The surface covered by this 67-residue minibinder is a patch of β-strands and adjoining loops on the copper chaperone PCu(A)C from Rhodobacterales. All structures and outcomes here come from computation, not experiment.

Target sequence: MKRLLSALILCAAPVLAEESDQRHVFGLGGLEILHPWANATRHDHAALFMEVHNEGAEVVEILGARLPEGAEGQIVGFRMKAGEMGFDPLPAIPVAPGGHIDFAPDGLAIRFDGLTAPLVEGGHWDVILRTSAGDIALEVMIEPEDARAHSHANHAH

Starting binder: MEEKFEEIKRKVEEIKKTAKSKEELKERLLELMEEVPGKYGNPKYAEVYTAMMQAIIEAFREVEAEE

A model of the two together, with the target as the first chain:
């Protein structure tokens, strides 16, 4: 039965048209992080978005994130009050076995306030996601400043 | 929107009253979290989404603290 495993890893996977998407899937054990992305920005703050899927057998908590140089990212939720956008901090977010949760605009994000350099469209941003299952190194795609979704899901349009 | 927040709060309280174990309580709270409208960043629910998620997560963490 090793053929199925080898085919998925080597080249038999029908997702060859999405070979770059394998660089957008990160994992630790049964936890999968898909399509981490952020808007380009010249400011010293940014929001990380991603899809979290827990394919494991235990609850996994998303604790926050950090940059390699030490800056901390805080889990937040978007909130509109009196027509003004804001962010409310949230505690660690549990994800059920077989469950998933999305970090997306107008919803959840991980917010950083201590960027030392701008995020440039088309570049990558190294972020370390903190989870109860361990730390996961992410390569975050930098999308246009006004993007509302991951570009690879919508690049044909 | 306020209706959806009150509905979520009622469901959290109902789960607390009817769950037969801490394990069931945690499981049902996480199931409710998957049902919160606005999960994919829906602007229709942007005013209350965080509050709904916070209510569920706080209840879940209360159960964790009792263990």
């Amino acid at each position: 039965m090793k053929r199925l495993l080898s085919a998925l890893i080597l080249c038999a996977a029908p997702v060859l048209a999405e070979e770059s998407d394998q660089r957008h899937v990160f994992g630790l054990g049964g936890l999968e992080i898909l399509h981490p992305w952020a808007n380009a920005t010249r400011h010293d703050h940014a929001a990380l978005f991603m899809e979290v899927h827990n394919e494991g057998a235990e609850v996994v908590e998303i604790l926050g994130a950090r940059l390699p140089e030490g800056a901390e990212g805080q889990i937040v939720g978007f909130r509109m009050k009196a027509g003004e956008m804001g962010f409310d901090p949230l505690p660690a977010i549990p994800v059920a076995p077989g469950g998933h949760i999305d970090f997306a605009p107008d919803g959840l994000a991980i917010r950083f306030d201590g960027l030392t350099a701008p995020l440039v469209e088309g570049g990558h941003w190294d972020v370390i996601l903190r989870t109860s299952a361990g730390d996961i190194a992410l390569e975050v795609m930098i999308e246009p400043e006004d993007a509302r979704a991951h570009s690879h899901a919508n690049h044909a349009h | 929107m306020e209706e959806k927040f009150e509905e979520i709060k009622r469901k959290v309280e109902e789960i607390k009253k009817t769950a037969k174990s801490k394990e069931e309580l945690k499981e049902r709270l996480l199931e409710l979290m998957e049902e919160v409208p606005g999960k994919y960043g829906n602007p229709k629910y942007a005013e209350v989404y965080t509050a709904m998620m916070q209510a569920i997560i706080e209840a879940f963490r209360e159960v964790e603290a009792e263990e």

The binder meets the target with its second and third helices and the loop between them. Helix 2 lies against target Pro94, Ala96 and His100, while helix 3 runs across target Gly77, Leu90, Pro91 and Leu108. Each variant is built on the current lead, initially the starting design, and compared with it. Mutated residues always belong to the binder, and the residues they contact belong to the target.

The first variant combines p.Leu30Glu, p.Tyr40Lys and p.Met53Ile. In helix 2, Leu30 rests against Val59, Pro94 and Ala96, and Tyr40 hydrogen-bonds to His100 and touches Asp102. Met53, in helix 3, grazes Ile101 and Leu108. The mutations leave the design a much weaker predicted binder, with no reliable placement on the target. A carboxylate in Leu30's nonpolar niche is a plausible cause, though the other changes may contribute.

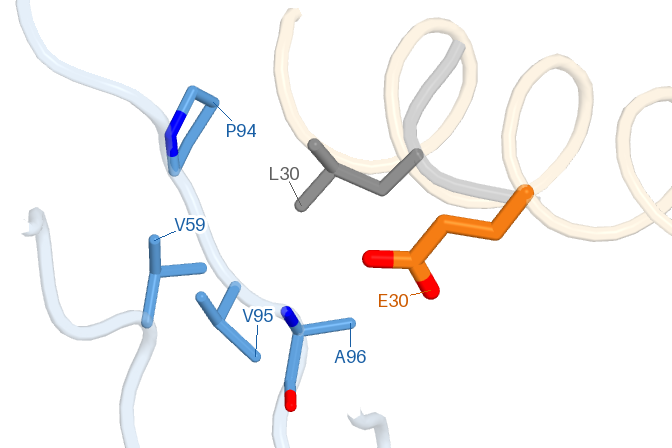
The site of p.Leu30Glu beside target Val59, Pro94 and Ala96, with the old side chain gray, the new one orange and target residues blue. Each close-up shows one of several predicted models, with close polar atoms joined by dashes; the discussion ignores those that don't recur across predictions.

Next come p.Glu34Val, p.Glu47Leu and p.Thr50Tyr. Glu34, in helix 2, hydrogen-bonds to the His100 backbone, and loop residue Glu47 leans on Met80. Thr50, in helix 3, sits against Gly77 and Leu90 and bonds to the Phe78 backbone. Introducing these mutations greatly decreases predicted affinity, and no dependable pose emerges. Valine has no side-chain hydrogen bond to offer, and tyrosine may be too large for threonine's place.

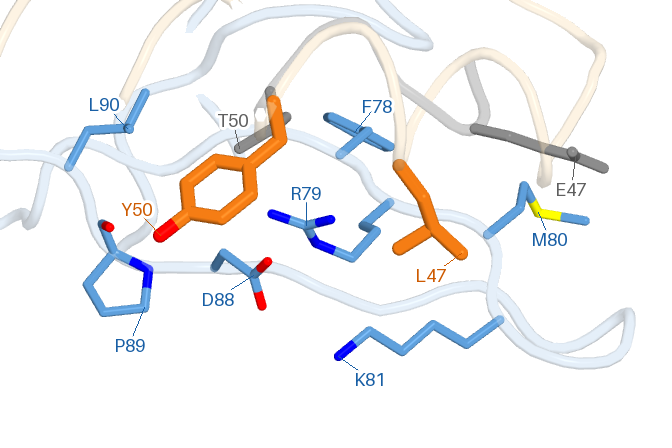
The sites of p.Thr50Tyr and p.Glu47Leu near target Phe78, Met80 and Leu90.

With p.Pro37Ser and p.Pro43Val, two prolines are replaced. Pro37, in helix 2, has no consistent partner, and loop residue Pro43 brushes Asp106. The prediction flags a possible affinity gain, and both mutations enter the current lead. Ser37 lightly touches Ile101, Asp102 and Leu108, while Val43 still brushes Asp106. Elsewhere, new backbone-to-backbone hydrogen bonds join binder Asn42 to target Asp106 and binder Ala46 to target Met80. Proline restricts the main chain, so removing one or both may let the loop settle against the target.

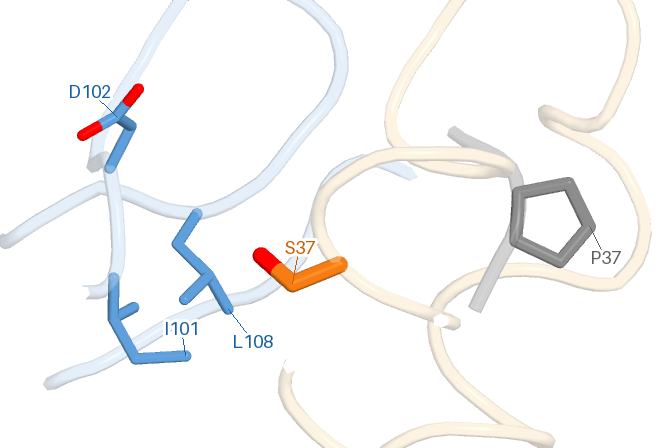
The site of p.Pro37Ser beside target Ile101, Asp102 and Leu108.

Another variant pairs p.Glu34Val with p.Ile57Met. Glu34 now lies against Gly99 and Ile101, and Ile57, in helix 3, covers Pro91. The pair makes for a much weaker binder in the model. Met57 keeps Pro91, but the pose shifts, and Val34 takes over Pro94 and Ala96 as binder Leu30 loses them. A nonpolar residue at 34 may compete for that patch and pull the helix out of register.

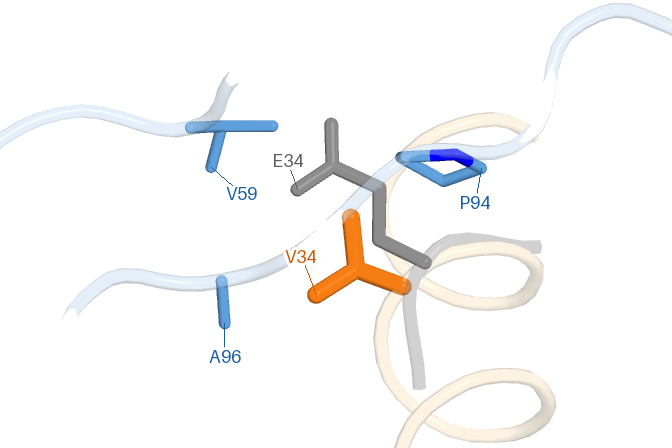
The site of p.Glu34Val with target Val59, Pro94 and Ala96.

The mutations p.Glu47Pro and p.Tyr49Trp flank the start of helix 3, where Glu47 now only grazes Met80 and Tyr49 lies over Gly107 and Leu108. Introducing them sharply lowers computed affinity. Trp49 keeps the same partners and Pro47 skims Arg79 and Met80, but the loop's backbone bonds to Asp106 and Met80 disappear. Either proline's rigidity or tryptophan's bulk could displace the loop.

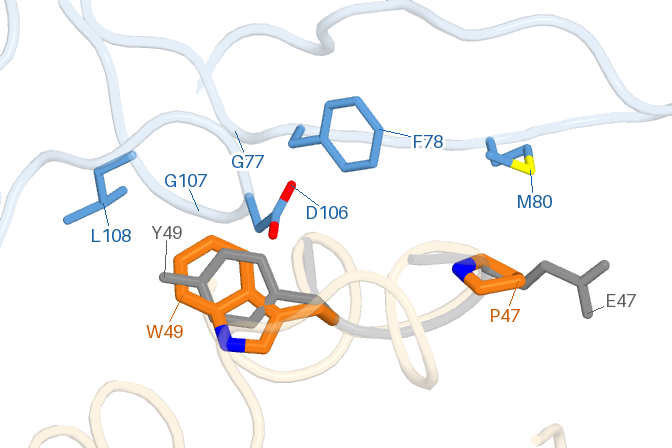
The sites of p.Tyr49Trp and p.Glu47Pro near target Met80, Gly107 and Leu108.

In the variant with p.Glu34Phe and p.Glu64Lys, an aromatic ring replaces the glutamate beside Gly99 and Ile101, and a positive charge replaces the helix 3 glutamate near the like-charged Glu61. The model flags a possible large loss of affinity and cannot place the binder with confidence. Lysine should relieve the repulsion, so suspicion falls more on the bulky phenylalanine, although neither is tested alone.

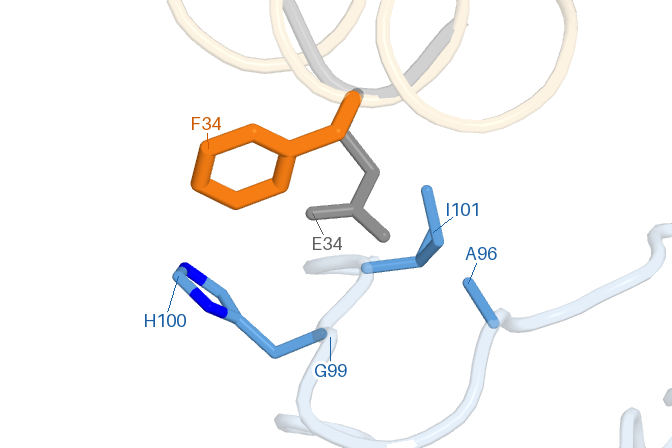
The site of p.Glu34Phe near target Gly99, His100 and Ile101.

The next set is p.Glu27Lys, p.Met33Ile and p.Phe60Tyr. In helix 2, Glu27 makes no lasting contact, while Met33 touches Ile93, Pro94 and Ile101. Phe60, in helix 3, also meets Pro94. The set leaves the design a stronger predicted binder and is carried into the current lead. Lys27 has no regular partner, and Ile33 and Tyr60 each contact Pro94. Binder Met53 now reaches Leu90, and binder Gln54 hydrogen-bonds to the Pro89 backbone. The more compact isoleucine may let helix 3 seat better, but credit cannot be assigned to one mutation.

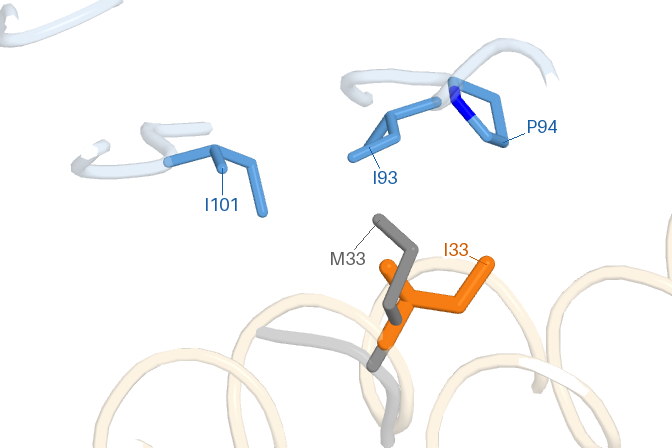
The site of p.Met33Ile beside target Ile93, Pro94 and Ile101.

A further variant carries p.Glu47Gln, p.Tyr49Glu and p.Ile57Phe. Glu47 is at the fringe of Met80, Tyr49 covers Gly107 and Leu108, and Ile57 rests on Pro91. Introducing the trio greatly reduces predicted affinity and yields no trustworthy pose. Glutamate is a poor substitute for a ring lying over leucine, and phenylalanine may crowd the Pro91 site.

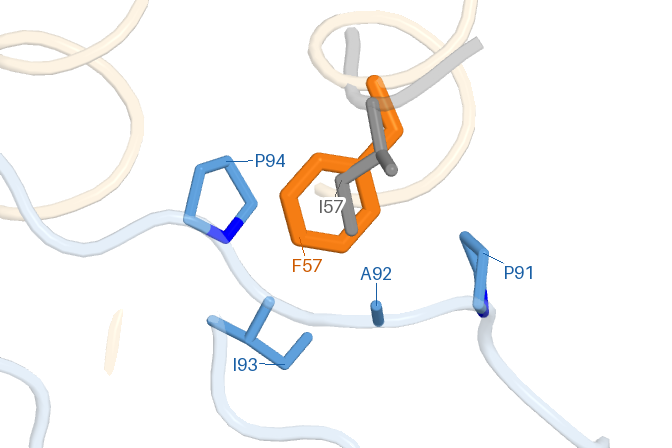
The site of p.Ile57Phe near target Pro91, Ile93 and Pro94.

The mutations p.Glu34Leu, p.Thr50Leu and p.Tyr60Trp span both contacting helices. In the current lead, Glu34 touches Gly99 and hydrogen-bonds to His100, Thr50 bonds to the backbone of Gly77 and Phe78, and Tyr60 rests on Pro94. The computation flags a possible steep drop in affinity. Leu34 still touches His100, Leu50 meets Gly77, Asp88 and Leu90, and Trp60 adds Val59 and a hydrogen bond to Glu61. However, neither leucine keeps its predecessor's hydrogen bonds, and the loop's backbone bonds vanish too. The added nonpolar contact apparently cannot repay those losses.

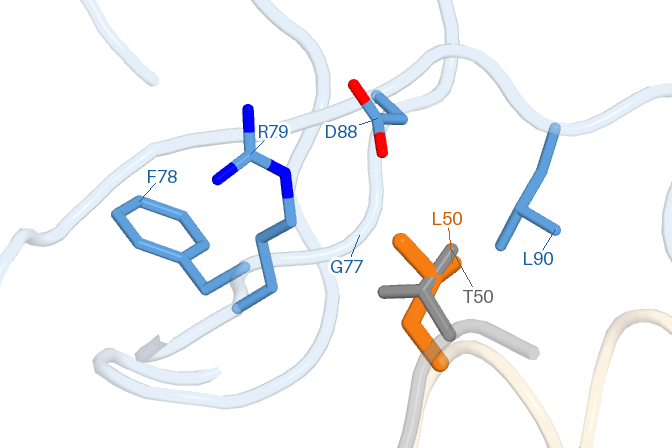
The site of p.Thr50Leu beside target Gly77, Phe78, Asp88 and Leu90.

With p.Leu30Arg and p.Thr50Ser, the leucine on Pro94 and Ala96 becomes charged, and the threonine against Gly77, Phe78 and Leu90 loses its methyl group. The result is a weaker predicted binder, in a different pose. Arg30 grazes Met80, and Ser50 bonds to the backbone of Asp102 and Leu108. Arginine's poor match to the nonpolar patch may drive the move, or a hydroxyl alone may not hold position 50 in place.

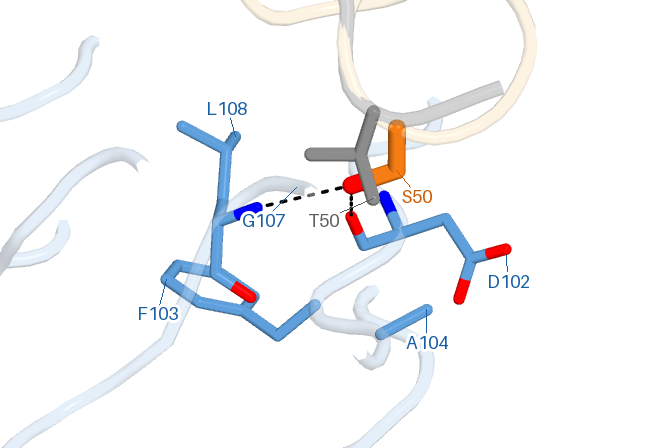
The site of p.Thr50Ser with target Asp102, Gly107 and Leu108.

Helix 3 receives p.Thr50Val, p.Gln54Met and p.Ile57Phe together. Thr50 bonds to the Gly77 and Phe78 backbone, Gln54 bonds to that of Pro89 and touches Leu90, and Ile57 covers Pro91. Introducing these mutations cuts modelled affinity severely. Val50 touches Gly77 and Gly107, Met54 keeps Leu90, and Phe57 extends to Ile93 and Pro94. The hydrogen bonds from 50 and 54 are gone, as are the loop's backbone bonds. Valine has nearly threonine's shape, so the missing hydroxyl is a reasonable suspect, though not an isolated one.

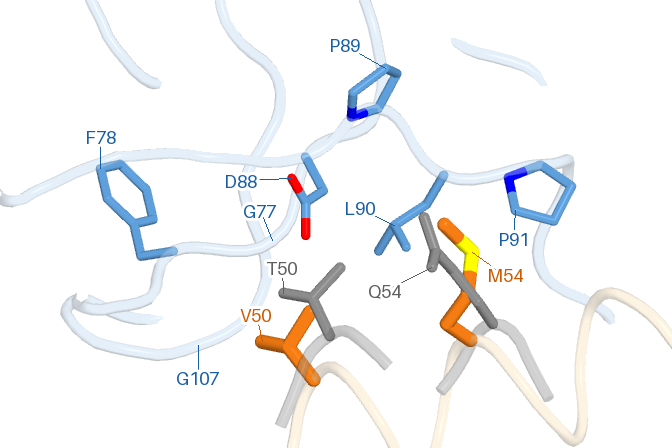
The sites of p.Thr50Val and p.Gln54Met near target Gly77, Phe78, Pro89 and Leu90.

Next are p.Val43Asn, p.Glu47Pro and p.Met53Phe. Val43 sits against Asp106, Glu47 skims Met80, and Met53 touches Leu90. The prediction flags a possible major affinity loss. Asn43 and Pro47 make only glancing contacts, and Phe53 turns to Leu108. Binder Glu34 loses His100, and binder Ala46 loses its bond to Met80. That bond breaks in both variants containing Pro47, suggesting that proline distorts the neighboring backbone.

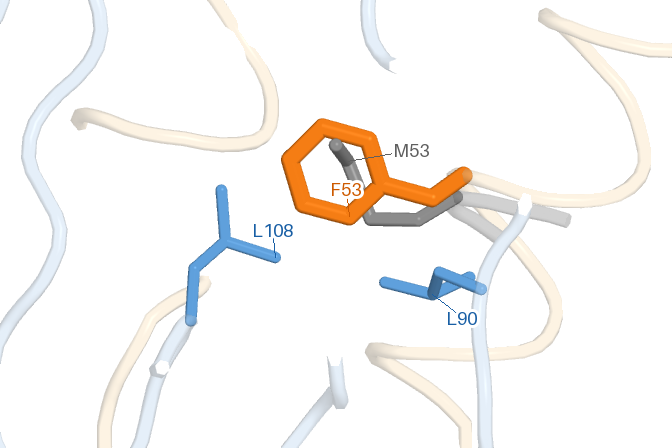
The site of p.Met53Phe with target Leu90 and Leu108.

Another combination is p.Gly41Asn, p.Val43Pro and p.Gln54Ile. Loop residue Gly41 brushes Pro105, Asp106 and Gly107, Val43 meets Asp106, and Gln54 contacts Pro89 and Leu90. These leave the design about as good a predicted binder, and the current lead stays. Asn41 additionally grazes Ala104, Pro43 keeps Asp106, and Ile54 keeps Leu90. The hydrogen bonds to Pro89 and Asp106 lapse, so both seem dispensable. The tolerated return of Pro43 hints that Ser37 mattered more in the earlier gain.

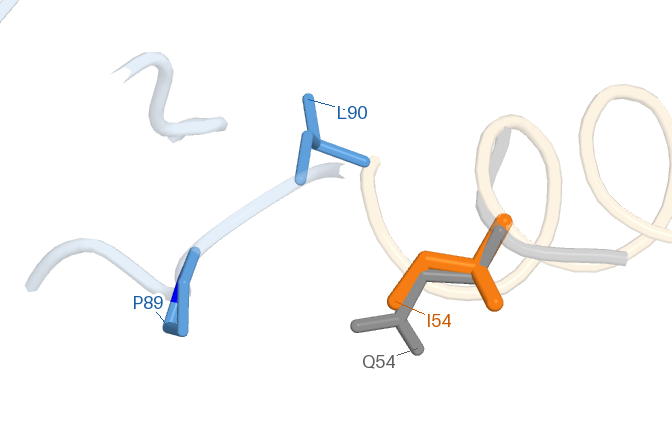
The site of p.Gln54Ile beside target Pro89 and Leu90.

The variant with p.Leu30Ser, p.Ala46Trp and p.Arg61Lys alters the leucine on Pro94 and Ala96, the loop alanine that touches Phe78 and bonds to Met80, and the helix 3 arginine against Pro91. Introducing them greatly decreases predicted affinity. The pose shifts: Ser30 has no stable partner, Trp46 lies on Gly77, Lys61 only skims target Glu61, and binder Thr50 loses its bonds to the target backbone. Serine is probably too small to cover its patch, while tryptophan may intrude on Thr50's site.

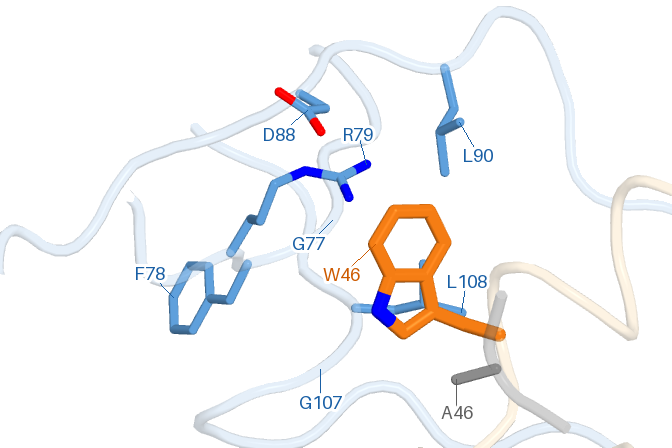
The site of p.Ala46Trp near target Gly77, Phe78 and Leu90.

Larger side chains arrive with p.Glu47Trp and p.Thr50Gln, replacing a glutamate that brushes Met80 and the threonine bonded to Gly77 and Phe78. The model flags a possible loss of affinity. Trp47 settles against Met80, and Gln50 touches Gly77, Asp88 and Leu90 while bonding to the backbone of Phe78 and Pro89. Yet binder Gln54 loses its Pro89 bond, and the loop's bonds to Asp106 and Met80 break. The new contacts seem to come at the expense of a better fit.

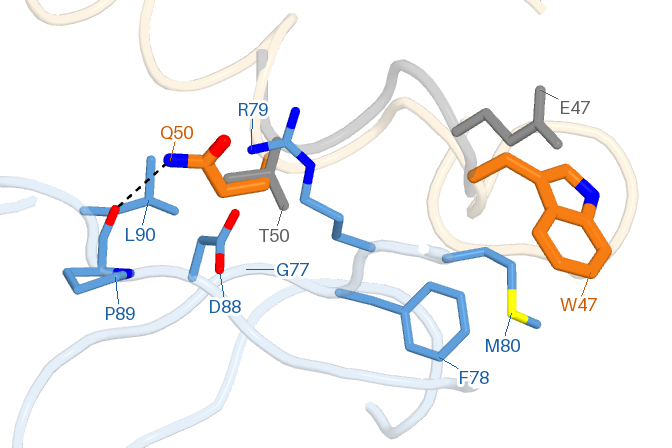
The sites of p.Thr50Gln and p.Glu47Trp near target Phe78, Met80, Pro89 and Leu90.

The pair p.Gly41Thr and p.Gln54Tyr changes the glycine skimming Pro105, Asp106 and Gly107 and the glutamine contacting Pro89 and Leu90. It leaves the design a roughly equal binder by prediction and is not adopted. Thr41 rests against Asp106, and Tyr54 spans Leu90 and Pro91. These contacts may offset the lost hydrogen bonds to Pro89 and Asp106 and the separation of binder Tyr49 from Leu108.

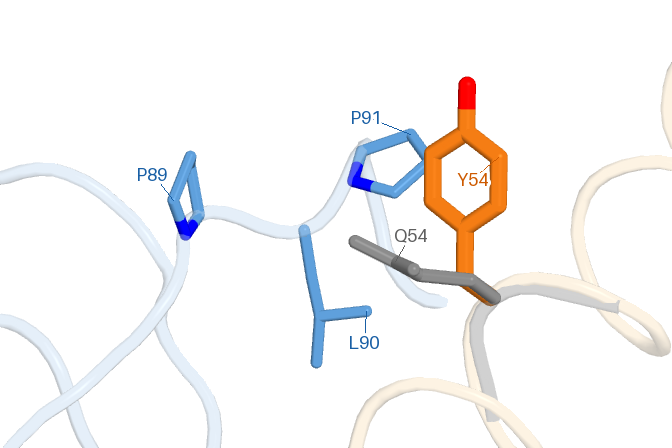
The site of p.Gln54Tyr beside target Pro89, Leu90 and Pro91.

The best design overall carries p.Glu27Lys, p.Met33Ile, p.Pro37Ser, p.Pro43Val and p.Phe60Tyr. It is predicted to bind far better than the starting design, and its interface is modelled with confidence.

Final binder: MEEKFEEIKRKVEEIKKTAKSKEELKKRLLELIEEVSGKYGNVKYAEVYTAMMQAIIEAYREVEAEE

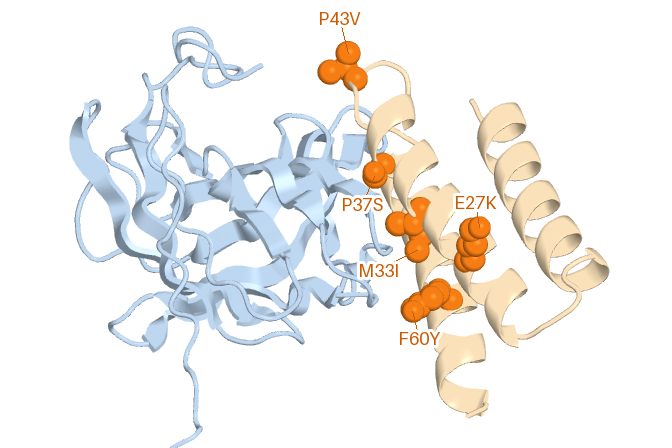
The final complex, with the target pale blue, the binder pale orange and the side chains that differ from the start as orange spheres.

On this target, the predictions favor moderately sized nonpolar side chains over the exposed prolines: binder Leu30 and Ile33 on Pro94, joined by the ring of Tyr60, and Ile57 on Pro91. Binder Tyr49 supplies an aromatic cover for Gly107 and Leu108, and Met53 a flexible contact with Leu90. The favored polar anchors are binder Glu34 at His100 and Thr50, whose small, branched, hydroxyl-bearing side chain suits the backbone of Gly77 and Phe78. A small Ala46, bonded through its backbone to Met80, and serine in place of proline at 37 accompany the better designs. Binder positions 41, 43 and 54 appear more permissive.

The predictions disfavor charged or small polar residues at 30, nonpolar ones at 34, proline at 47, added bulk at 46 or 57, and every replacement tried at 49, 50 and 53. Because mutations always come in groups, these warnings are inferences, firmest at 30, 34 and 50, where several different replacements all accompany weaker predicted binding.